Designing a minibinder for an MmyB-like ligand-binding domain

The surface the binder covers is a stretch of β-sheet, together with its exposed edge and nearby loops, on an MmyB-like transcription regulator ligand binding domain-containing protein from Actinomycetes. The 67-residue binder lays its second strand along that edge and its second helix across the sheet, with its first helix off to the side. All structures and binding effects here are computed, and none is measured.

Target: MHGWTDVPAYVLGWSQDVLARNPLAGALHSRFAHDDNMLRMIFLDPAGREFFRDWSETACAAVAELREIALMVPDERGLAELVGELSIKSPQFRRLWAEQRSGETVRRRIRLSHPEVDELRLSREVFLIAGAPGQRLVTYQAEPGSPSADALALLATLAAPDLGESGPSA

Starting binder: SDEEEEEEAREFAESLKKVAKDKNADVSFEPKKDGKGTIYIIYFDGDISDAEIIDLIAEILEELRRQ

In silico complex, binder last:
Amino acid sequence: MHGWTDVPAYVLGWSQDVLARNPLAGALHSRFAHDDNMLRMIFLDPAGREFFRDWSETACAAVAELREIALMVPDERGLAELVGELSIKSPQFRRLWAEQRSGETVRRRIRLSHPEVDELRLSREVFLIAGAPGQRLVTYQAEPGSPSADALALLATLAAPDLGESGPSA
Amino acid sequence: SDEEEEEEAREFAESLKKVAKDKNADVSFEPKKDGKGTIYIIYFDGDISDAEIIDLIAEILEELRRQ
């Protein structure tokens, strides 16, 4: 059951730390230096502005979500430190955080840009994981038969691990 | 529209639930308190690592697309 899939997927913690991702999600994020936290990817990494085609909407929704988390678990480890870092390093985060917006969500249908495959139009699905408070499973799917499906398949072949000397056992 | 997105989400969740059962996973969904959107919750039997969750959901979603 270790075949390649065309579904980028990753797990986020309370503060949007990327706790795990599959190879295709890693390939999507390949140009980021700050690929360990979604807020850092959006606000601190130069690649973020080009990767998220609808950056302003993405940024607004991410801040609204972080504010909801801060209200639910104000003492969550690392949360205050993340907010502090983002506030110091990003005028855009600082402005959005001060505006105290709420009720915005990341749209299900999103547009991404990747240098290897250009534009990707994907459905972003988010699941809460029962028994793991704060963890969110995020998946991206392309419409079957679409150019984005072809692009994901291409990206998957470019990210495929070499089955050389130390390949994983089944 | 918001109504159209909600119906698509419901249909997606119901279809996902069917495929997930064959792989010892379950999916439920509920409307958000603000009436704007849907919360999806996925359930796995026993202790399962993040890497295993990722592999399993990718398998489930790929199978769903084939149907």

Every mutation is in the binder. Each mutant is made from the incumbent, the best design so far, and compared with it.

Q: I53, in the second helix, rests against target I129 and L137. What does I53->M do?

A: It is expected to enhance affinity, and the mutant becomes the incumbent. M53 keeps only I129. Elsewhere, binder F29 reaches target F127 and binder Y40 adds a backbone hydrogen bond to target V126, while some other contacts lapse. Flexible methionine may let the binder settle differently, though the contacts give no clear explanation.

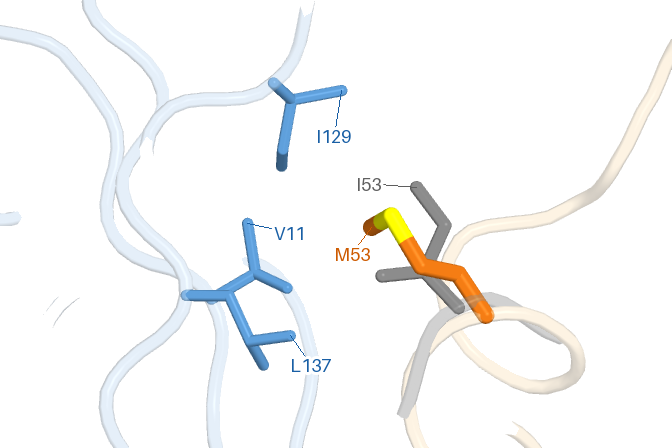
I53->M beside target V11, I129 and L137, with the old side chain gray, the new one orange and target residues blue. In every panel, a dashed line is a polar contact in that particular model; the text goes by what most predictions agree on, which may be fewer bonds.

Q: Y40, in the second strand, touches target F127 and makes backbone hydrogen bonds with target V126 and L128. How does Y40->F fare?

A: Predicted affinity is about the same, so the incumbent stays. F40 retains the F127 contact and the bond to L128 but loses the bond to V126. The tyrosine hydroxyl seems to add little.

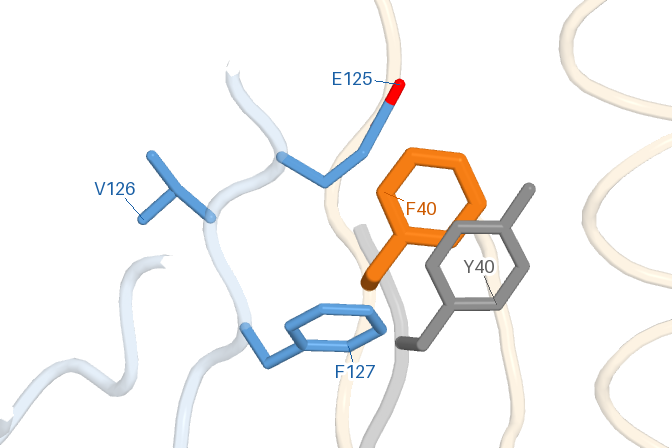
Y40->F with target E125, V126 and F127.

Q: I54, in the second helix, nestles among target A9, Y10, V11, A20, R21 and N22. What follows from I54->L?

A: The mutant is expected to be a weaker binder and is dropped. L54 trades target N22 for L137 and keeps the rest. Leucine is just as large and greasy but branches farther from the backbone, so this hollow probably selects for shape.

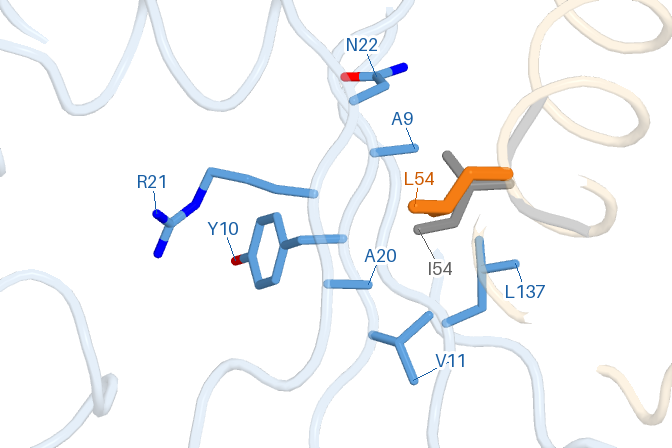
I54->L among target A9, Y10, V11, A20, R21, N22 and L137.

Q: What about I54->K, replacing the same isoleucine between target A9 to V11 and A20 to N22?

A: This is expected to reduce affinity greatly, and the incumbent stands. K54 finds no lasting contact with the target, and the binder shifts position. Burying a charge in a hollow suited to isoleucine is likely too costly.

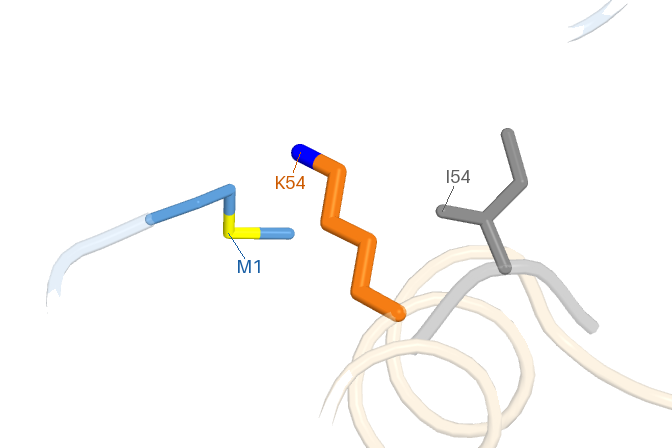
I54->K with target M1, the old binder laid onto the new pose.

Q: F12, in the first helix, only grazes target E125 and Q141. What is the effect of F12->L?

A: It is expected to reduce affinity and is not kept. L12 just brushes E125, while binder F29 loses target F127 and binder Y40 loses its bond to target V126. The ring may matter mainly by bracing the binder's own fold.

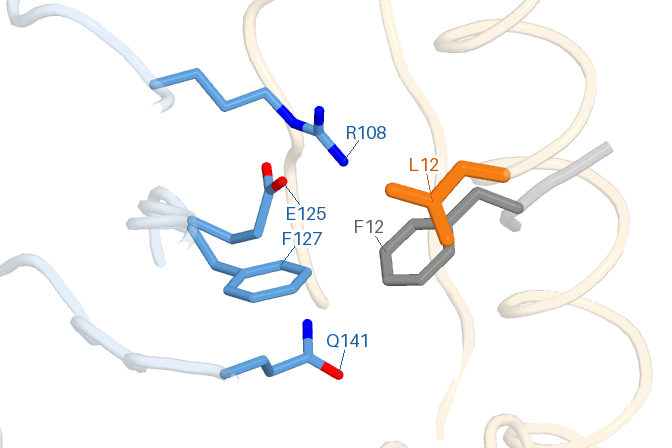
F12->L near target R108, E125, F127 and Q141.

Q: R65, near the end of the second helix, forms a salt bridge with target D6 and touches target P144. How does R65->Q compare?

A: Affinity is expected to be essentially unchanged, and the incumbent remains. Q65 still touches P144 and hydrogen-bonds to the backbone of target A142. At this rim, one polar interaction apparently substitutes for another.

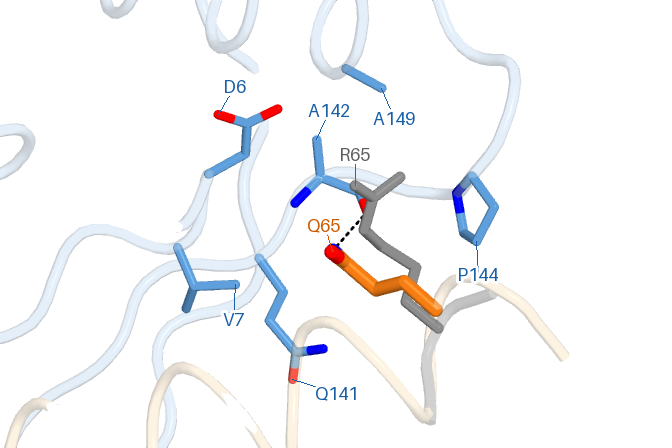
R65->Q near target D6, Q141, A142 and P144.

Q: D50, early in the second helix, makes glancing contact with target L19, A20 and Q135. What happens with D50->L?

A: The mutant is expected to be a stronger binder and takes over as the incumbent. L50 sits against target V11, L19 and A20. These are all nonpolar, so leucine probably shields them from water without the cost of partly burying a carboxylate.

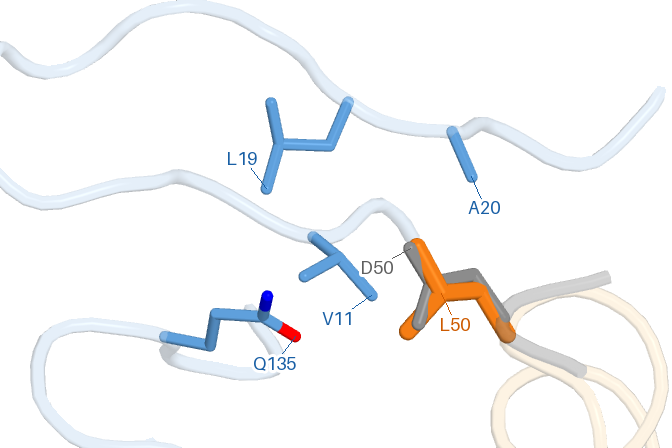
D50->L with target V11, L19, A20 and Q135.

Q: I41, in the second strand, lies against target L128. What comes of I41->M?

A: The mutant is expected to be a weaker binder, so it is set aside. M41 keeps L128 and also reaches target A130, so the contacts do not explain the loss. One possibility is that isoleucine, branched at its β-carbon, holds the strand in shape better.

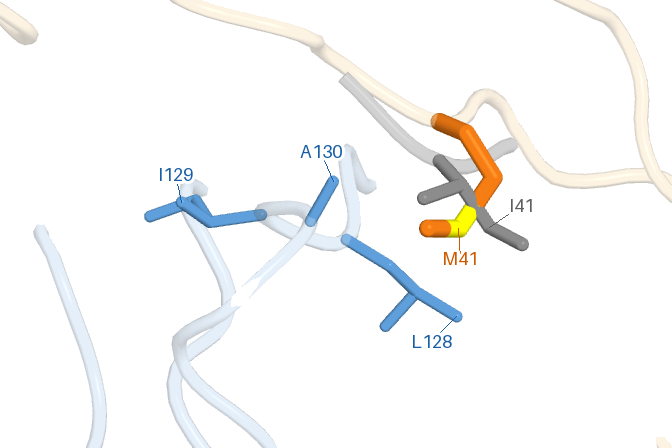
I41->M beside target L128, I129 and A130.

Q: A9, in the binder's first helix, has no consistent contact with the target. What does A9->R do?

A: No real change in affinity is expected, and alanine stays. Binder R9 merely skims target R108. The position is probably too peripheral for the added charge to count.

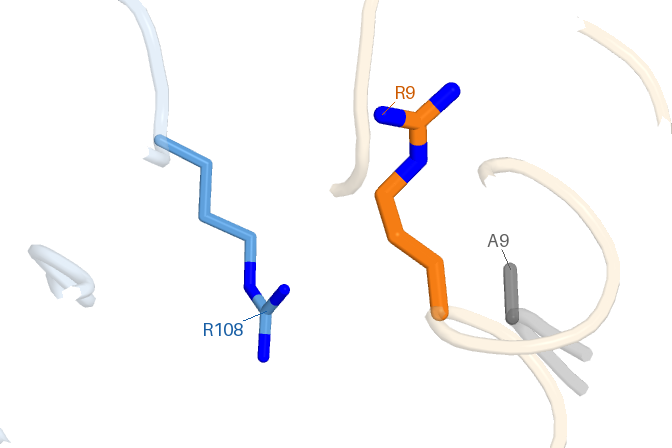
A9->R near target R108.

Q: A58, in the second helix, touches target V7. How does A58->F turn out?

A: The mutant is expected to be a much weaker binder and is discarded. F58 reaches target W4, A9 and L137, but binder L50 and I54 both lose target A20, and I54 also loses target A9. The ring seems to prop the helix away from the sheet.

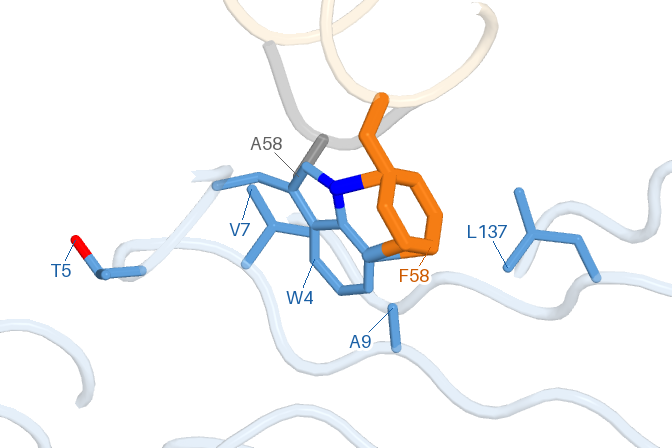
A58->F among target W4, T5, V7, A9 and L137.

Q: I57, in the middle of that helix, meets target F127, L137 and T139. What is the result of I57->F?

A: The swap is expected to reduce affinity sharply, leaving the incumbent in place. F57 keeps F127 and L137 but loses T139. A broad, rigid ring probably fits poorly in this enclosed space.

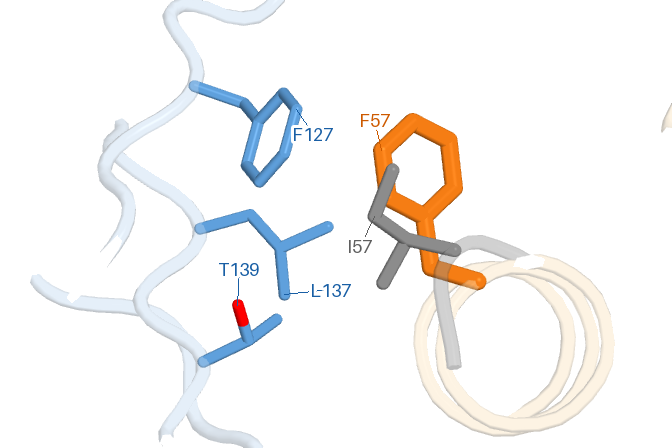
I57->F against target F127, L137 and T139.

Q: L61, a turn farther along, touches target V7, F127, T139 and Q141. What about L61->F?

A: This mutant is expected to be a weaker binder and is not carried forward. F61 has the same partners, so contacts alone do not account for the result. The ring may crowd a space that leucine already fills.

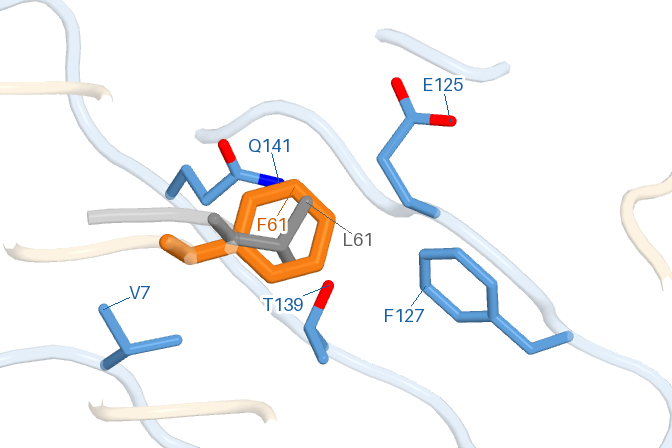
L61->F with target V7, E125, F127, T139 and Q141.

Q: L50 covers target V11, L19 and A20. How does L50->T perform?

A: It is expected to reduce affinity by a wide margin, so leucine stays. T50 reaches only V11, and binder I57 loses target F127. Threonine, like the original aspartate, is probably too short and polar to cover the patch.

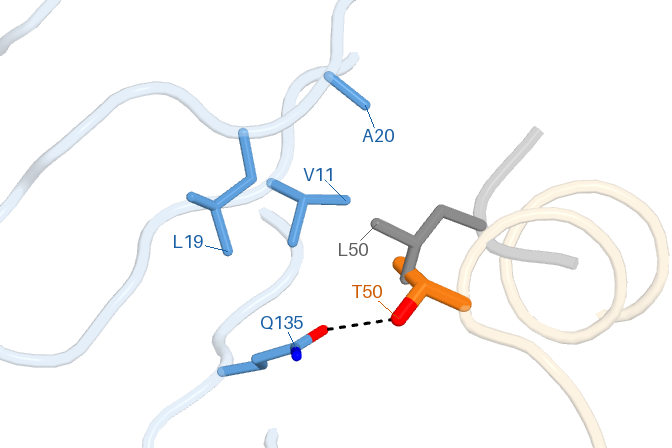
L50->T with target V11, L19, A20 and Q135.

Q: I42, in the second strand, contacts target F127 and I129, while its backbone hydrogen-bonds with target L128 and A130. What follows from I42->K?

A: A far weaker binder is expected, and the incumbent holds. The mutant cannot be placed reliably on the target, so its contacts are unknown. A charge pointing at F127 and I129 would plausibly upset both the nonpolar packing and the strand pairing.

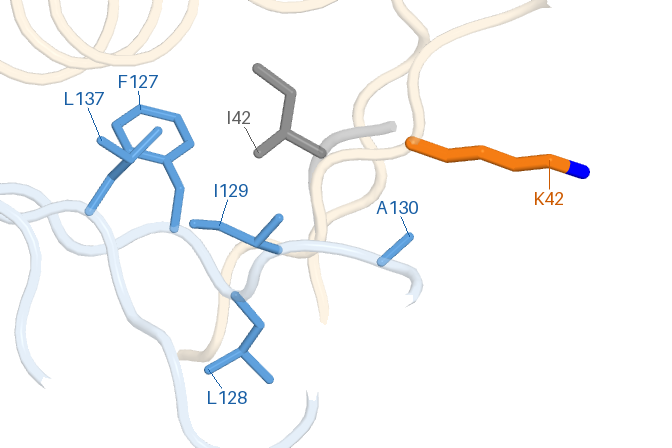
I42->K with target F127, L128, I129, A130 and L137, the mutant laid onto the earlier design's pose.

Q: And I42->L, replacing that isoleucine beside target F127 and I129?

A: This is expected to enhance affinity, and the mutant is the new incumbent. L42 preserves the same side-chain partners and backbone bonds, and binder R65 gains a hydrogen bond to target Q141. Leucine may fit the nonpolar space more comfortably, but the local contacts do not show why.

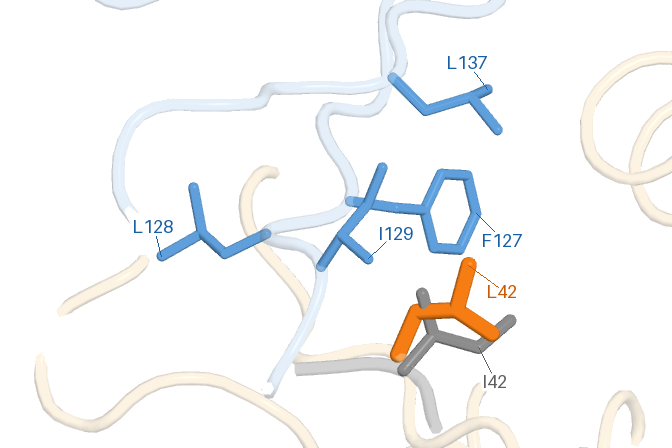
I42->L beside target F127, L128, I129 and L137.

Q: With L50 still lying over target V11, L19 and A20, what does L50->M do?

A: The mutant is expected to bind about equally well, and leucine is retained. M50 covers the same residues, although binder M53 loses target L137 and binder I54 loses target Y10. The patch seems to need nonpolar reach more than an exact shape.

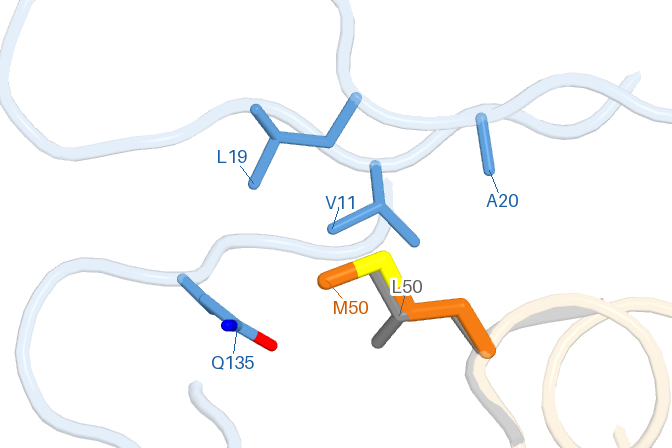
L50->M with target V11, L19, A20 and Q135.

Q: Y43, in the second strand, leans on target A130. What is the effect of Y43->V?

A: The mutation is expected to reduce affinity greatly and is rejected. V43 still touches A130, but binder K32 loses target L128 and binder L61 loses target Q141. These changes hardly explain so large a drop, though the ring may cover A130 more fully or steady the binder's sheet.

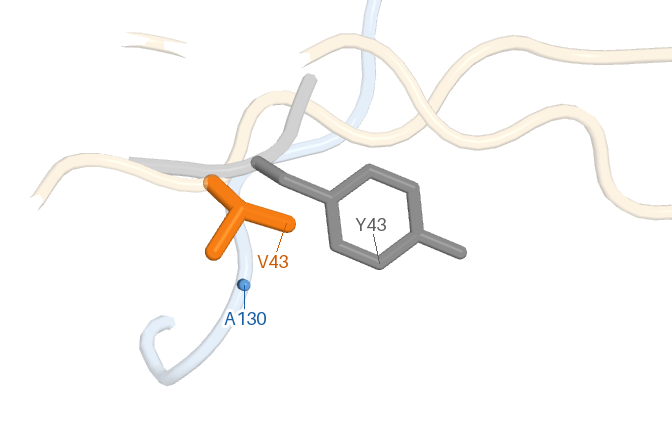
Y43->V next to target A130.

The best design overall carries I42->L + D50->L + I53->M. It is expected to be a much stronger binder than the starting design, and its interface is predicted with confidence.

Final binder: SDEEEEEEAREFAESLKKVAKDKNADVSFEPKKDGKGTIYILYFDGDISLAEMIDLIAEILEELRRQ

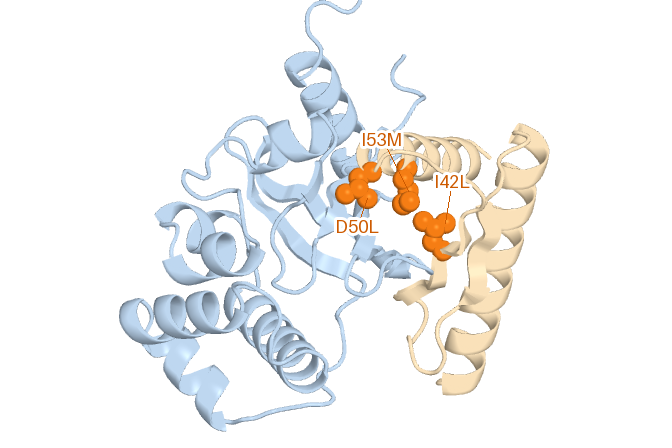
The whole final complex, with the target pale blue, the binder pale orange and the side chains that differ from the start as orange spheres.

On this target, the predictions favor a binder strand whose backbone pairs with target V126, L128 and A130 through binder positions 38, 40 and 42. Along that strand they prefer leucine at 42, facing target F127 and I129, with isoleucine at 41 and tyrosine at 43. Either tyrosine or phenylalanine serves at 40.

In the binder's second helix, they favor well-fitted nonpolar side chains: leucine or methionine at 50 over target V11, L19 and A20, methionine at 53 beside target I129, and isoleucine at 54 in its hollow. Isoleucine at 57, a small alanine at 58 and leucine at 61 complete the face. In the first helix, phenylalanine is preferred at 12, while the outlying binder positions 9 and 65 tolerate the polar substitutions tried.

The predictions argue against lysine at binder positions 42 and 54, short polar side chains at 50, phenylalanine at 57, 58 or 61, and shrinking the rings at 12 and 43.